# Reading an arginine-rich epitope: VH/VL mutations against a LytTR-family regulator

The feature to notice on this target is an exposed phenylalanine with arginines all around it. A binder has to cover a greasy aromatic ring and answer a lot of positive charge at once. The target is a two-component transcriptional regulator of the LytTR family from Bacteroidota, and the binder is an antibody Fv.

Target sequence: MAANKKNRFLVQVGDTFRYVETPDVAFFYSEDKLTYLHLFSGKRYIISYSLDQLEGMLDRDVFFRVSRSCISNIRSIRKSSRYFGSRLKLYFEPECPHEVLVSRSRVADFLKWVDGVV

Starting Fv, VH then VL: VH: EVQLVESGGGLVQPGGSLRLSCAASEITSGTYQMRWVRQAPGKGLEWVSDIFVFGDTYYADSVKGRFSISRDNSKNTMYLQMSDLRAEDTAVYYCAREEYPGDELKEVWGQGTTVTVSS VL: DIQMTQSPASLSASVGDRVTISCQASQDVDNELNWYQHKPGRAPKLLIFDADKLETGVPSRFSGSGSGTHFTLTISSLQPEDIATYYCLQADQAPATFGGGTKVEIK

Predicted structure:
């Protein structure tokens, strides 16, 4: 039996718990061994999953590991542009506070994913 | 395995022009990036120009406006058009090609072609 | 432009010695750093890419490490055929820039 896709995340703000639904996530970003979950609303939360773990849990039609540090929802990518070294720079809505570059080795698969060929 | 062969070097007077070619021994199905690197006598390696997989080009400040890199993928050949040549452009010019089969980088170099700019 | 400073400029070591060459970038270049071996009369040869990945066919005595601004190339046991000049190259930002080179000789 295939593993269930993760449909929501438990998040904690102070003494309160909330959940966020996975389709509302714009992107995940890893920094300093922490994984941040960024919503389309602009809110962000720290979660306990690594990007490697998330890659196995998420719908691959919707989410793609665009870099070592980032998994993106297709809906959050506003545009991409050429970047030195045969890479692509991604522009997110909502804006990511970090520069996100699709590495040379990922570019072909990224473009297939954007075109709907996974 | 892919081999690269540079050609078009020679002796030229200052202000002259040359076109270097870098021909690959095999046609590949993928898009690749290519690079020119030069070494002047007694000097280290100097990056000259790149053409990347999307066709965008970049140049060292020392050659910008005078050199033009191009690629004809149907012929597996890269070119470096050099204009307004100067004595400091005297060097051995190497071409290189980078490919990314799977997660592995593969980089191939030519043996170089010599450009001498002298009156 | 990003300046790449290599040290030492030259070194002499005995066969079997561990050799370490460093490369310092004037700005953060992430892991977009390559190491090249260049012998007189021959084309440059890629040894290490992405700071720490060994190119196919390169002996395992070569290794790379570092990220950001400080990088090292290590030869764990120097061999006679390793006599060459070694260069780092950053390719994170245009213009790509080489270090000044490190000439390695056998005592």
């Amino acid at each position: 039996m295939a593993a269930n896709k993760k449909n929501r995340f438990l998040v904690q703000v102070g003494d309160t718990f909330r959940y966020v639904e996975t389709p509302d996530v714009a992107f995940f970003y890893s920094e300093d061994k922490l994984t941040y979950l960024h919503l389309f609303s602009g809110k962000r939360y720290i979660i306990s999953y690594s990007l490697d773990q998330l890659e196995g849990m998420l719908d691959r039609d919707v989410f793609f590991r665009v870099s070592r540090s980032c998994i993106s929802n297709i809906r959050s990518i506003r545009k991409s542009s050429r970047y030195f070294g045969s890479r692509l720079k991604l522009y997110f809505e909502p804006e990511c506070p970090h520069e996100v570059l699709v590495s040379r080795s990922r570019v072909a698969d990224f473009l297939k994913w954007v075109d709907g060929v996974v | 395995e892919v081999q690269l062969v540079e050609s078009g070097g020679g002796l030229v007077q200052p202000g002259g022009s040359l076109r270097l070619s870098c021909a690959a021994s095999e046609i590949t199905s993928g898009t690749y990036q290519m690079r020119w690197v030069r070494q002047a006598p007694g000097k280290g390696l100097e990056w000259v120009s790149d053409i990347f997989v999307f066709g965008d080009t970049y140049y060292a400040d020392s050659v910008k406006g005078r050199f033009s890199i191009s690629r004809d993928n149907s012929k597996n050949t890269m070119y470096l058009q050099m204009s307004d040549l100067r004595a400091e452009d005297t060097a051995v010019y190497y071409c290189a090609r980078e490919e990314y089969p799977g997660d592995e980088l593969k980089e191939v170099w030519g043996q170089g072609t010599t450009v001498t700019v002298s009156s | 432009d990003i300046q790449m400073t290599q040290s030492p400029a030259s070194l002499s070591a005995s066969v079997g010695d561990r050799v370490t060459i460093s490369c310092q970038a004037s700005q953060d270049v992430d892991n977009e750093l390559n190491w090249y071996q260049h012998k007189p009369g021959r084309a440059p040869k890629l040894l290490i890419f992405d700071a720490d990945k060994l190119e196919t066919g390169v002996p395992s005595r070569f290794s790379g490490s570092g990220s950001g601004t400080h990088f090292t190339l290590t030869i764990s046991s120097l061999q006679p055929e390793d006599i060459a000049t070694y260069y780092c190259l950053q390719a994170d930002q245009a213009p790509a820039t080489f270090g000044g080179g490190t000439k390695v000789e056998i005592k």

Numbering is sequential along each chain, not an antibody scheme. Residues tagged VH or VL are the binder's; untagged ones are the target's.

Nothing here has been tested at the bench: the structures and the effects on binding all come from a model.

The phenylalanine is F84, and the arginines are R68, R82, R87 and R104. In the starting model, VH F52, VH Y58 and VL A94 cover F84. VH E98 and VL D50 form salt bridges with R104, and VL E32 and VL D92 do the same with R87. VH F54 sits on R82, L88 and V107. Each mutant below is compared with the incumbent, the best design up to that point.

## VH V53I + VL A91L

VH V53, in CDR-H2, makes a backbone H-bond to S86 and packs against it. VL A91, in CDR-L3, only grazes F84 and R87.

Following V53I + A91L, the complex with the target is predicted to be more stable, so both mutations are carried forward. VH I53 keeps the backbone H-bond and the S86 contact, while VL L91 still makes only light contact. Nearby, VL D52 gains a salt bridge with R68. A likely reason is the extra greasy bulk at two positions that tolerate it, though the pair can't be separated.

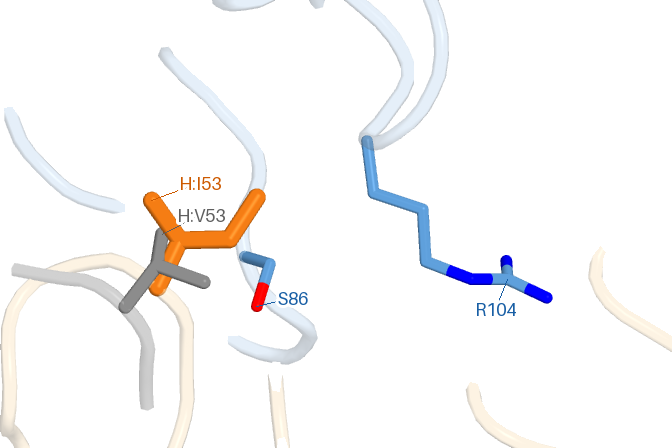
VH V53I beside target residues S86 and R104, with the old side chain in gray, the new one in orange and the target in blue. Dashes in these pictures mark polar contacts in a single prediction; the text follows the consensus of the predictions, so the two can differ.

## VH F54A + VH G102S

VH F54, in CDR-H2, packs on R82, L88 and V107. VH G102, in CDR-H3, has slight contact with S105 and D109.

The F54A + G102S mutant should, by prediction, bind the target far less tightly than the incumbent, which stays. The model can't settle on a placement for it, so there are no new contacts to read. The probable loss is the large aromatic side chain of F54, which alanine can't replace.

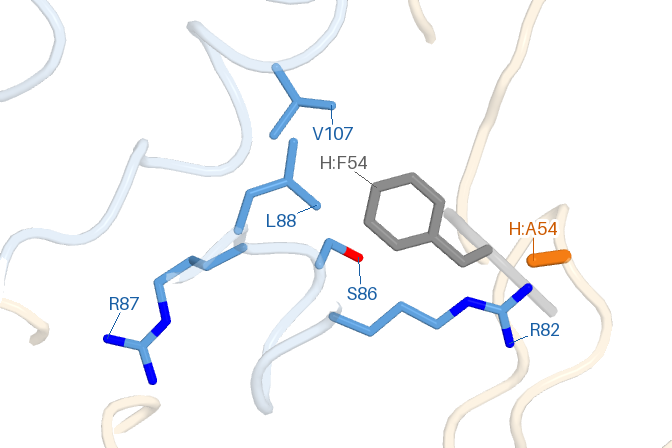
VH F54A laid onto the earlier design's pose, with target residues R82, S86, R87, L88 and V107.

## VH Y58R + VL N34S

VH Y58, at the end of CDR-H2, packs on F84. VL N34, in CDR-L1, lightly touches R104.

With Y58R + N34S, the overall complex seems much more loosely bound in the model, and the incumbent stands. Again, no reliable pose emerges. Arginine gives up the aromatic ring facing F84 and brings positive charge to a surface already full of it, which plausibly hurts.

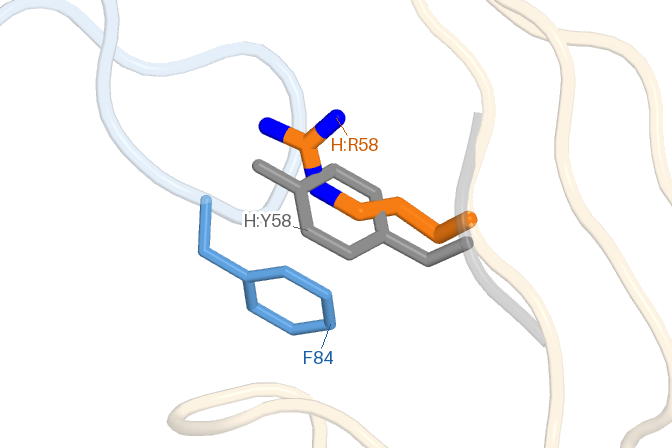
VH Y58R laid onto the earlier design's pose, with target residue F84.

## VH F52L + VH E104Q + VL D52W

VH F52 packs on F84, G85 and S86. VH E104 barely reaches S105, and VL D52 holds a salt bridge with R68.

Following F52L + E104Q + D52W, the complex with the target is predicted to be less stable, so none of the three is kept. VH L52 still covers F84 but leaves G85 and S86, and neither VH Q104 nor VL W52 makes a lasting contact. VH D56 gains a salt bridge with R82, but those from VL D52 to R68 and VH E98 to R104 disappear. Losing acids opposite arginines is the likeliest cost.

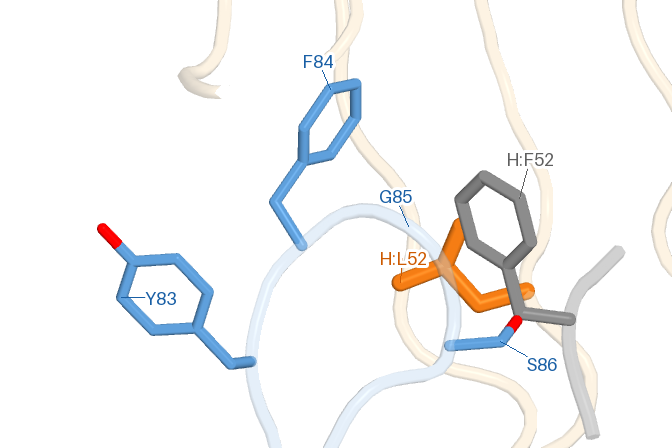
VH F52L with target residues Y83, F84, G85 and S86.

## VH F52S + VL K53R + VL A94E

The same VH F52 is changed again, this time to a small polar residue. VL K53 sits near R68, positive against positive, and VL A94 packs on F84.

The F52S + K53R + A94E mutant should, by prediction, bind the target more tightly than the incumbent, and all three mutations are carried forward. VH S52 packs on S86 only, VL R53 just brushes R68, and VL E94 still covers F84. VH D56 now pairs with R82, a sensible match of opposite charges. That salt bridge also appears in the F52L mutant, though, so it can't be the whole explanation.

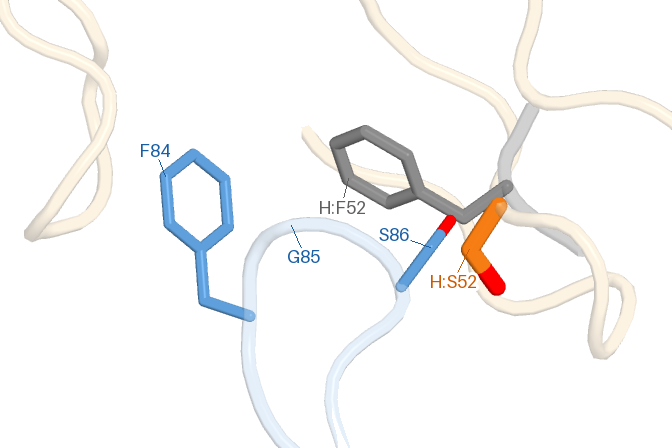
VH F52S with target residues F84, G85 and S86.

## VH Y100W + VL N31S

VH Y100, in CDR-H3, packs on R104 and S105. VL N31, in CDR-L1, has a marginal contact with R68.

With Y100W + N31S, the overall complex seems just as tightly bound in the model, so the incumbent is retained. VH W100 keeps both target contacts, and VL S31 still only skims R68. The simplest inference is that one large aromatic stands in for another here.

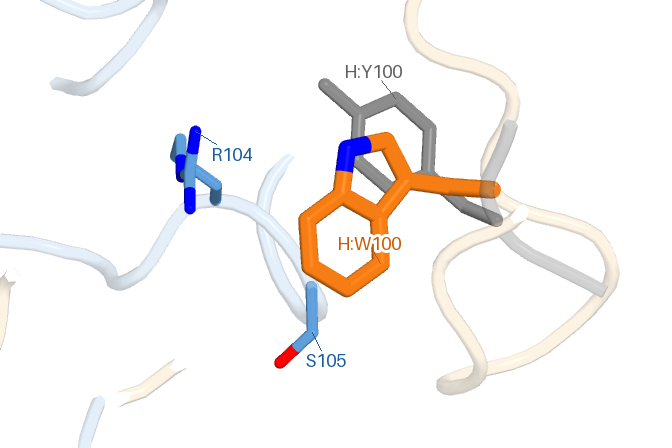
VH Y100W with target residues R104 and S105.

## VH E98D + VH P101L + VL R53K

VH E98 packs on R104 and forms a salt bridge with it. VH P101 has no lasting target contact, and VL R53 scarcely meets R68.

Following E98D + P101L + R53K, the complex with the target is predicted to be more stable. All three are carried forward, which returns VL 53 to its original lysine. VH D98 keeps the salt bridge with R104, while VH L101 and VL K53 make no steady contact. Elsewhere, VL D30 gains a salt bridge with R68 and VH W47 packs on F84. The added charge pairing at R68 may help, but no single mutation can be credited.

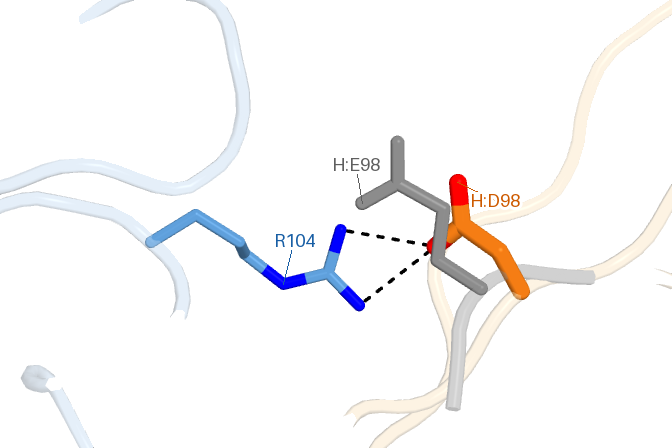
VH E98D with target residue R104.

## VH Q33K + VH E99Y + VL D30I

VH Q33, in CDR-H1, H-bonds to S86. VH E99 lies at the edge of R104, and VL D30 forms the salt bridge with R68.

The Q33K + E99Y + D30I mutant should, by prediction, bind the target far less tightly than the incumbent, which stays. VH K33 loses S86 and ends up close to R104, like charge against like. VH Y99 and VL I30 find no stable partner. Adding a positive charge while removing two negative ones is a poor match for this arginine-rich surface.

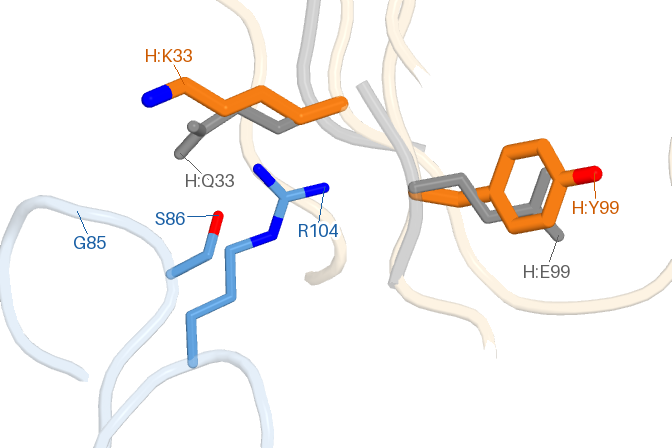
VH Q33K and VH E99Y with target residues G85, S86 and R104.

## VH F54I + VH D56N + VL E32V

VH F54 now packs on R82, S86, L88 and V107. VH D56 contacts R82 and pairs with its charge, and VL E32 does the same with R87.

With F54I + D56N + E32V, the overall complex seems far more loosely bound in the model, and the incumbent holds. The predicted pose is too uncertain to give contacts. Two acids facing arginines are neutralized and an aromatic is lost; any of these could contribute.

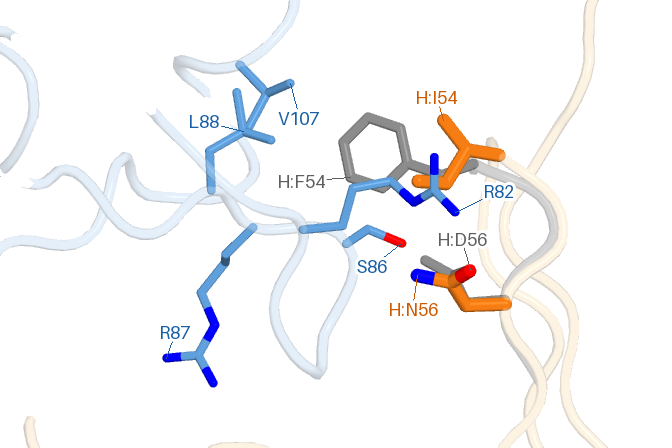
VH F54I and VH D56N laid onto the earlier design's pose, with target residues R82, S86, R87, L88 and V107.

## VH S52N + VH Y58S + VL L91I

VH S52 packs on S86, VH Y58 packs on F84, and VL L91 lightly touches F84 and R87.

Following S52N + Y58S + L91I, the complex with the target is predicted to be less stable, so the incumbent is unchanged. All three new residues keep their predecessors' target partners. However, VH W47 comes off F84, and VH D56 and VL E32 lose their packing on R82 and R87. Serine's lack of an aromatic ring at VH 58 is a reasonable suspect.

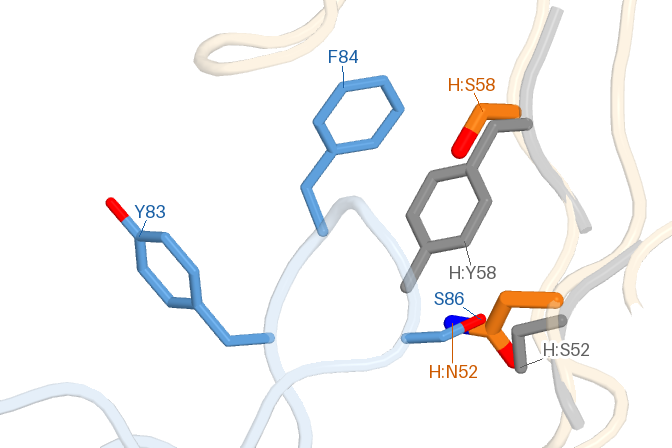
VH S52N and VH Y58S with target residues Y83, F84 and S86.

## VL E55H + VL E94A

VL E55, in CDR-L2, has no steady target contact. VL E94 packs on F84.

The E55H + E94A mutant should, by prediction, bind the target as well as the incumbent, which is kept. VL H55 remains uninvolved, and VL A94 still packs on F84. The acid at VL 94 therefore looks dispensable, probably because its partner is an uncharged ring.

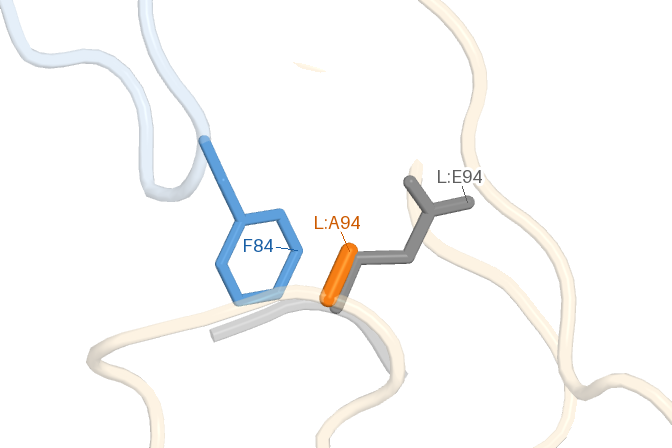
VL E94A with target residue F84.

## VH Y58T + VL N31E + VL L91F

VH Y58 covers F84, VL N31 packs on R68, and VL L91 makes its usual faint contact with F84 and R87.

With Y58T + N31E + L91F, the overall complex seems more loosely bound in the model, so nothing is carried forward. VL E31 gains a salt bridge with R68, but VL D30 loses its own, so the charge pairing is merely swapped. VH T58 still reaches F84 and VL F91 changes little. Losing the ring at VH 58 is again a plausible cost.

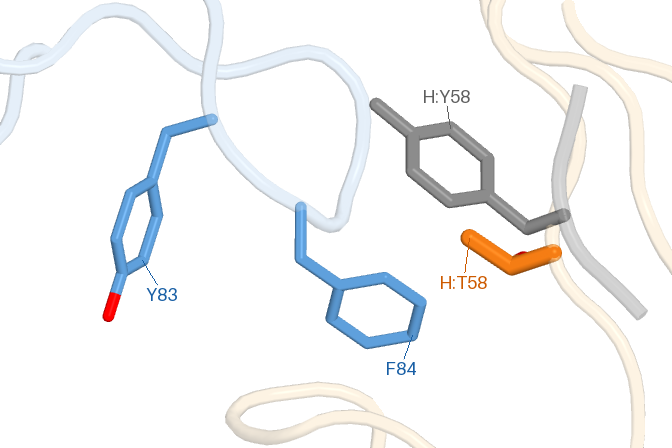
VH Y58T with target residues Y83 and F84.

## VH D50E + VH I53M + VL E94D

VH D50 just touches F84. VH I53 packs on S86 and makes the backbone H-bond to it, and VL E94 packs on F84.

Following D50E + I53M + E94D, the complex with the target is predicted to be less stable, and the incumbent remains. VH M53 keeps its S86 contacts and adds V107, VL D94 stays on F84, and VH E50 shifts to a slight touch on G85. The salt bridge from VH D98 to R104 is lost, but VL E32 gains one there. The contacts don't clearly explain the result.

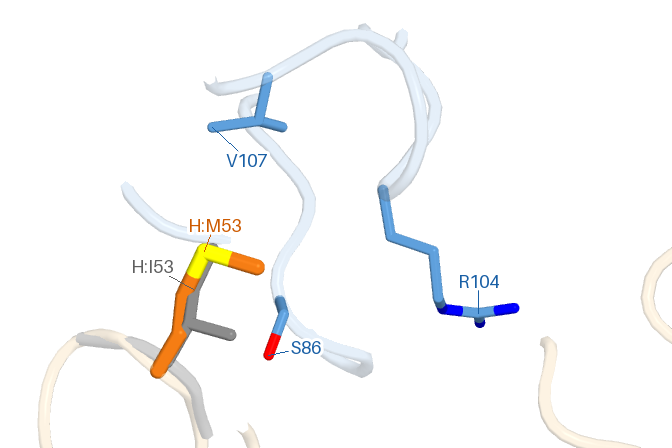
VH I53M with target residues S86, R104 and V107.

## VH Q33E + VH Y100D + VL E32D

VH Q33 H-bonds to S86, VH Y100 packs on R104 and S105, and VL E32 packs on R87 and pairs with its charge.

The Q33E + Y100D + E32D mutant should, by prediction, bind the target less tightly than the incumbent, so it is dropped. VH E33 trades S86 for a salt bridge with R104, VH D100 loses S105, and VL D32 keeps its salt bridge but not its packing. More negative charge evidently doesn't guarantee a gain; the lost aromatic at VH 100 may outweigh it.

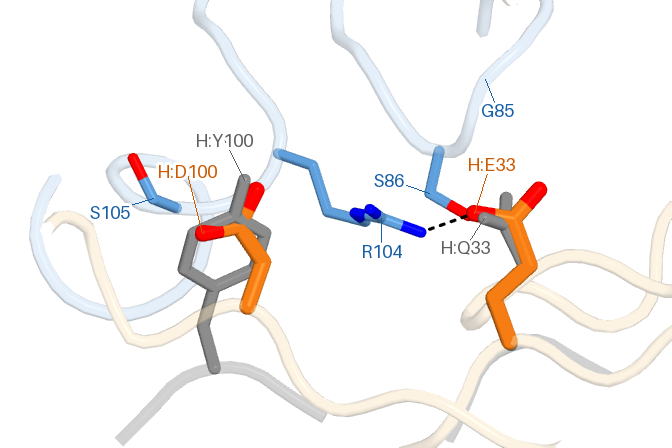
VH Q33E and VH Y100D with target residues G85, S86, R104 and S105.

## VH T31S + VH S52R + VH Y100K

VH T31 has a passing contact with R104, VH S52 packs on S86, and VH Y100 packs on R104 and S105.

With T31S + S52R + Y100K, the overall complex seems much more loosely bound in the model, and the incumbent survives. No dependable pose is available. Two new positive charges near an arginine cluster are the likely problem.

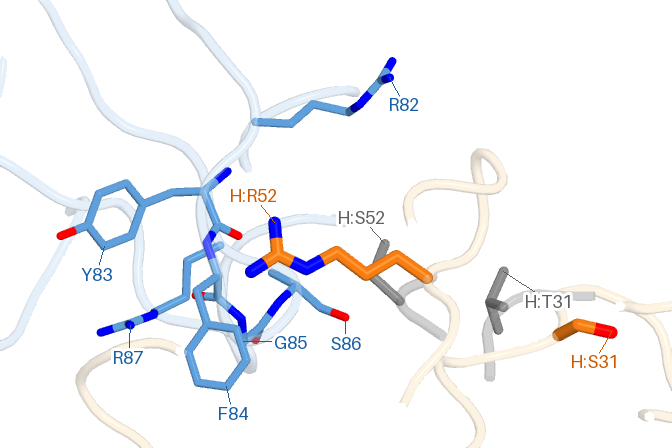
VH S52R and VH T31S laid onto the earlier design's pose, with target residues R82, Y83, F84, G85, S86 and R87.

## The overall best

The best design is the E98D + P101L + R53K mutant. Relative to the start it carries F52S, V53I, E98D and P101L in VH, and A91L and A94E in VL. Its predicted binding is far stronger than the starting Fv's.

Final Fv, VH then VL: VH: EVQLVESGGGLVQPGGSLRLSCAASEITSGTYQMRWVRQAPGKGLEWVSDISIFGDTYYADSVKGRFSISRDNSKNTMYLQMSDLRAEDTAVYYCARDEYLGDELKEVWGQGTTVTVSS VL: DIQMTQSPASLSASVGDRVTISCQASQDVDNELNWYQHKPGRAPKLLIFDADKLETGVPSRFSGSGSGTHFTLTISSLQPEDIATYYCLQLDQEPATFGGGTKVEIK

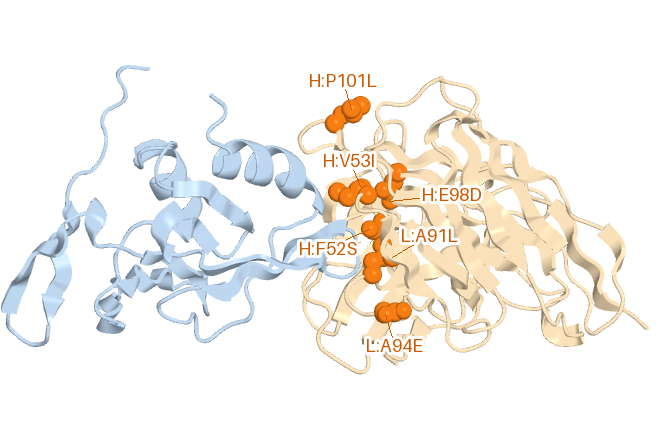
The whole final complex, target in pale blue and binder in pale orange, with side chains that differ from the start shown as orange spheres.

## What this target wants from a binder

The predictions favor acids opposite the arginines: VH D56 for R82, VH D98 for R104, VL E32 and D92 for R87, and VL D30 for R68. At VH 98, aspartate keeps the salt bridge that glutamate makes.

They also favor aromatics at three VH positions. Keep Y58 over F84, since arginine, serine and threonine all appear in weaker mutants. Keep F54 over R82, S86, L88 and V107, and keep Y or W at 100 against R104 and S105. Each of these substitutions came with others, so the case is suggestive rather than isolated.

Around S86, the best design has a small serine at VH 52, isoleucine at VH 53 and glutamine at VH 33. VL 94 is forgiving: alanine and glutamate look equivalent.

Above all, avoid adding lysine or arginine at the contact positions in VH. Every mutant that does so is predicted to be far weaker, though never with that change alone.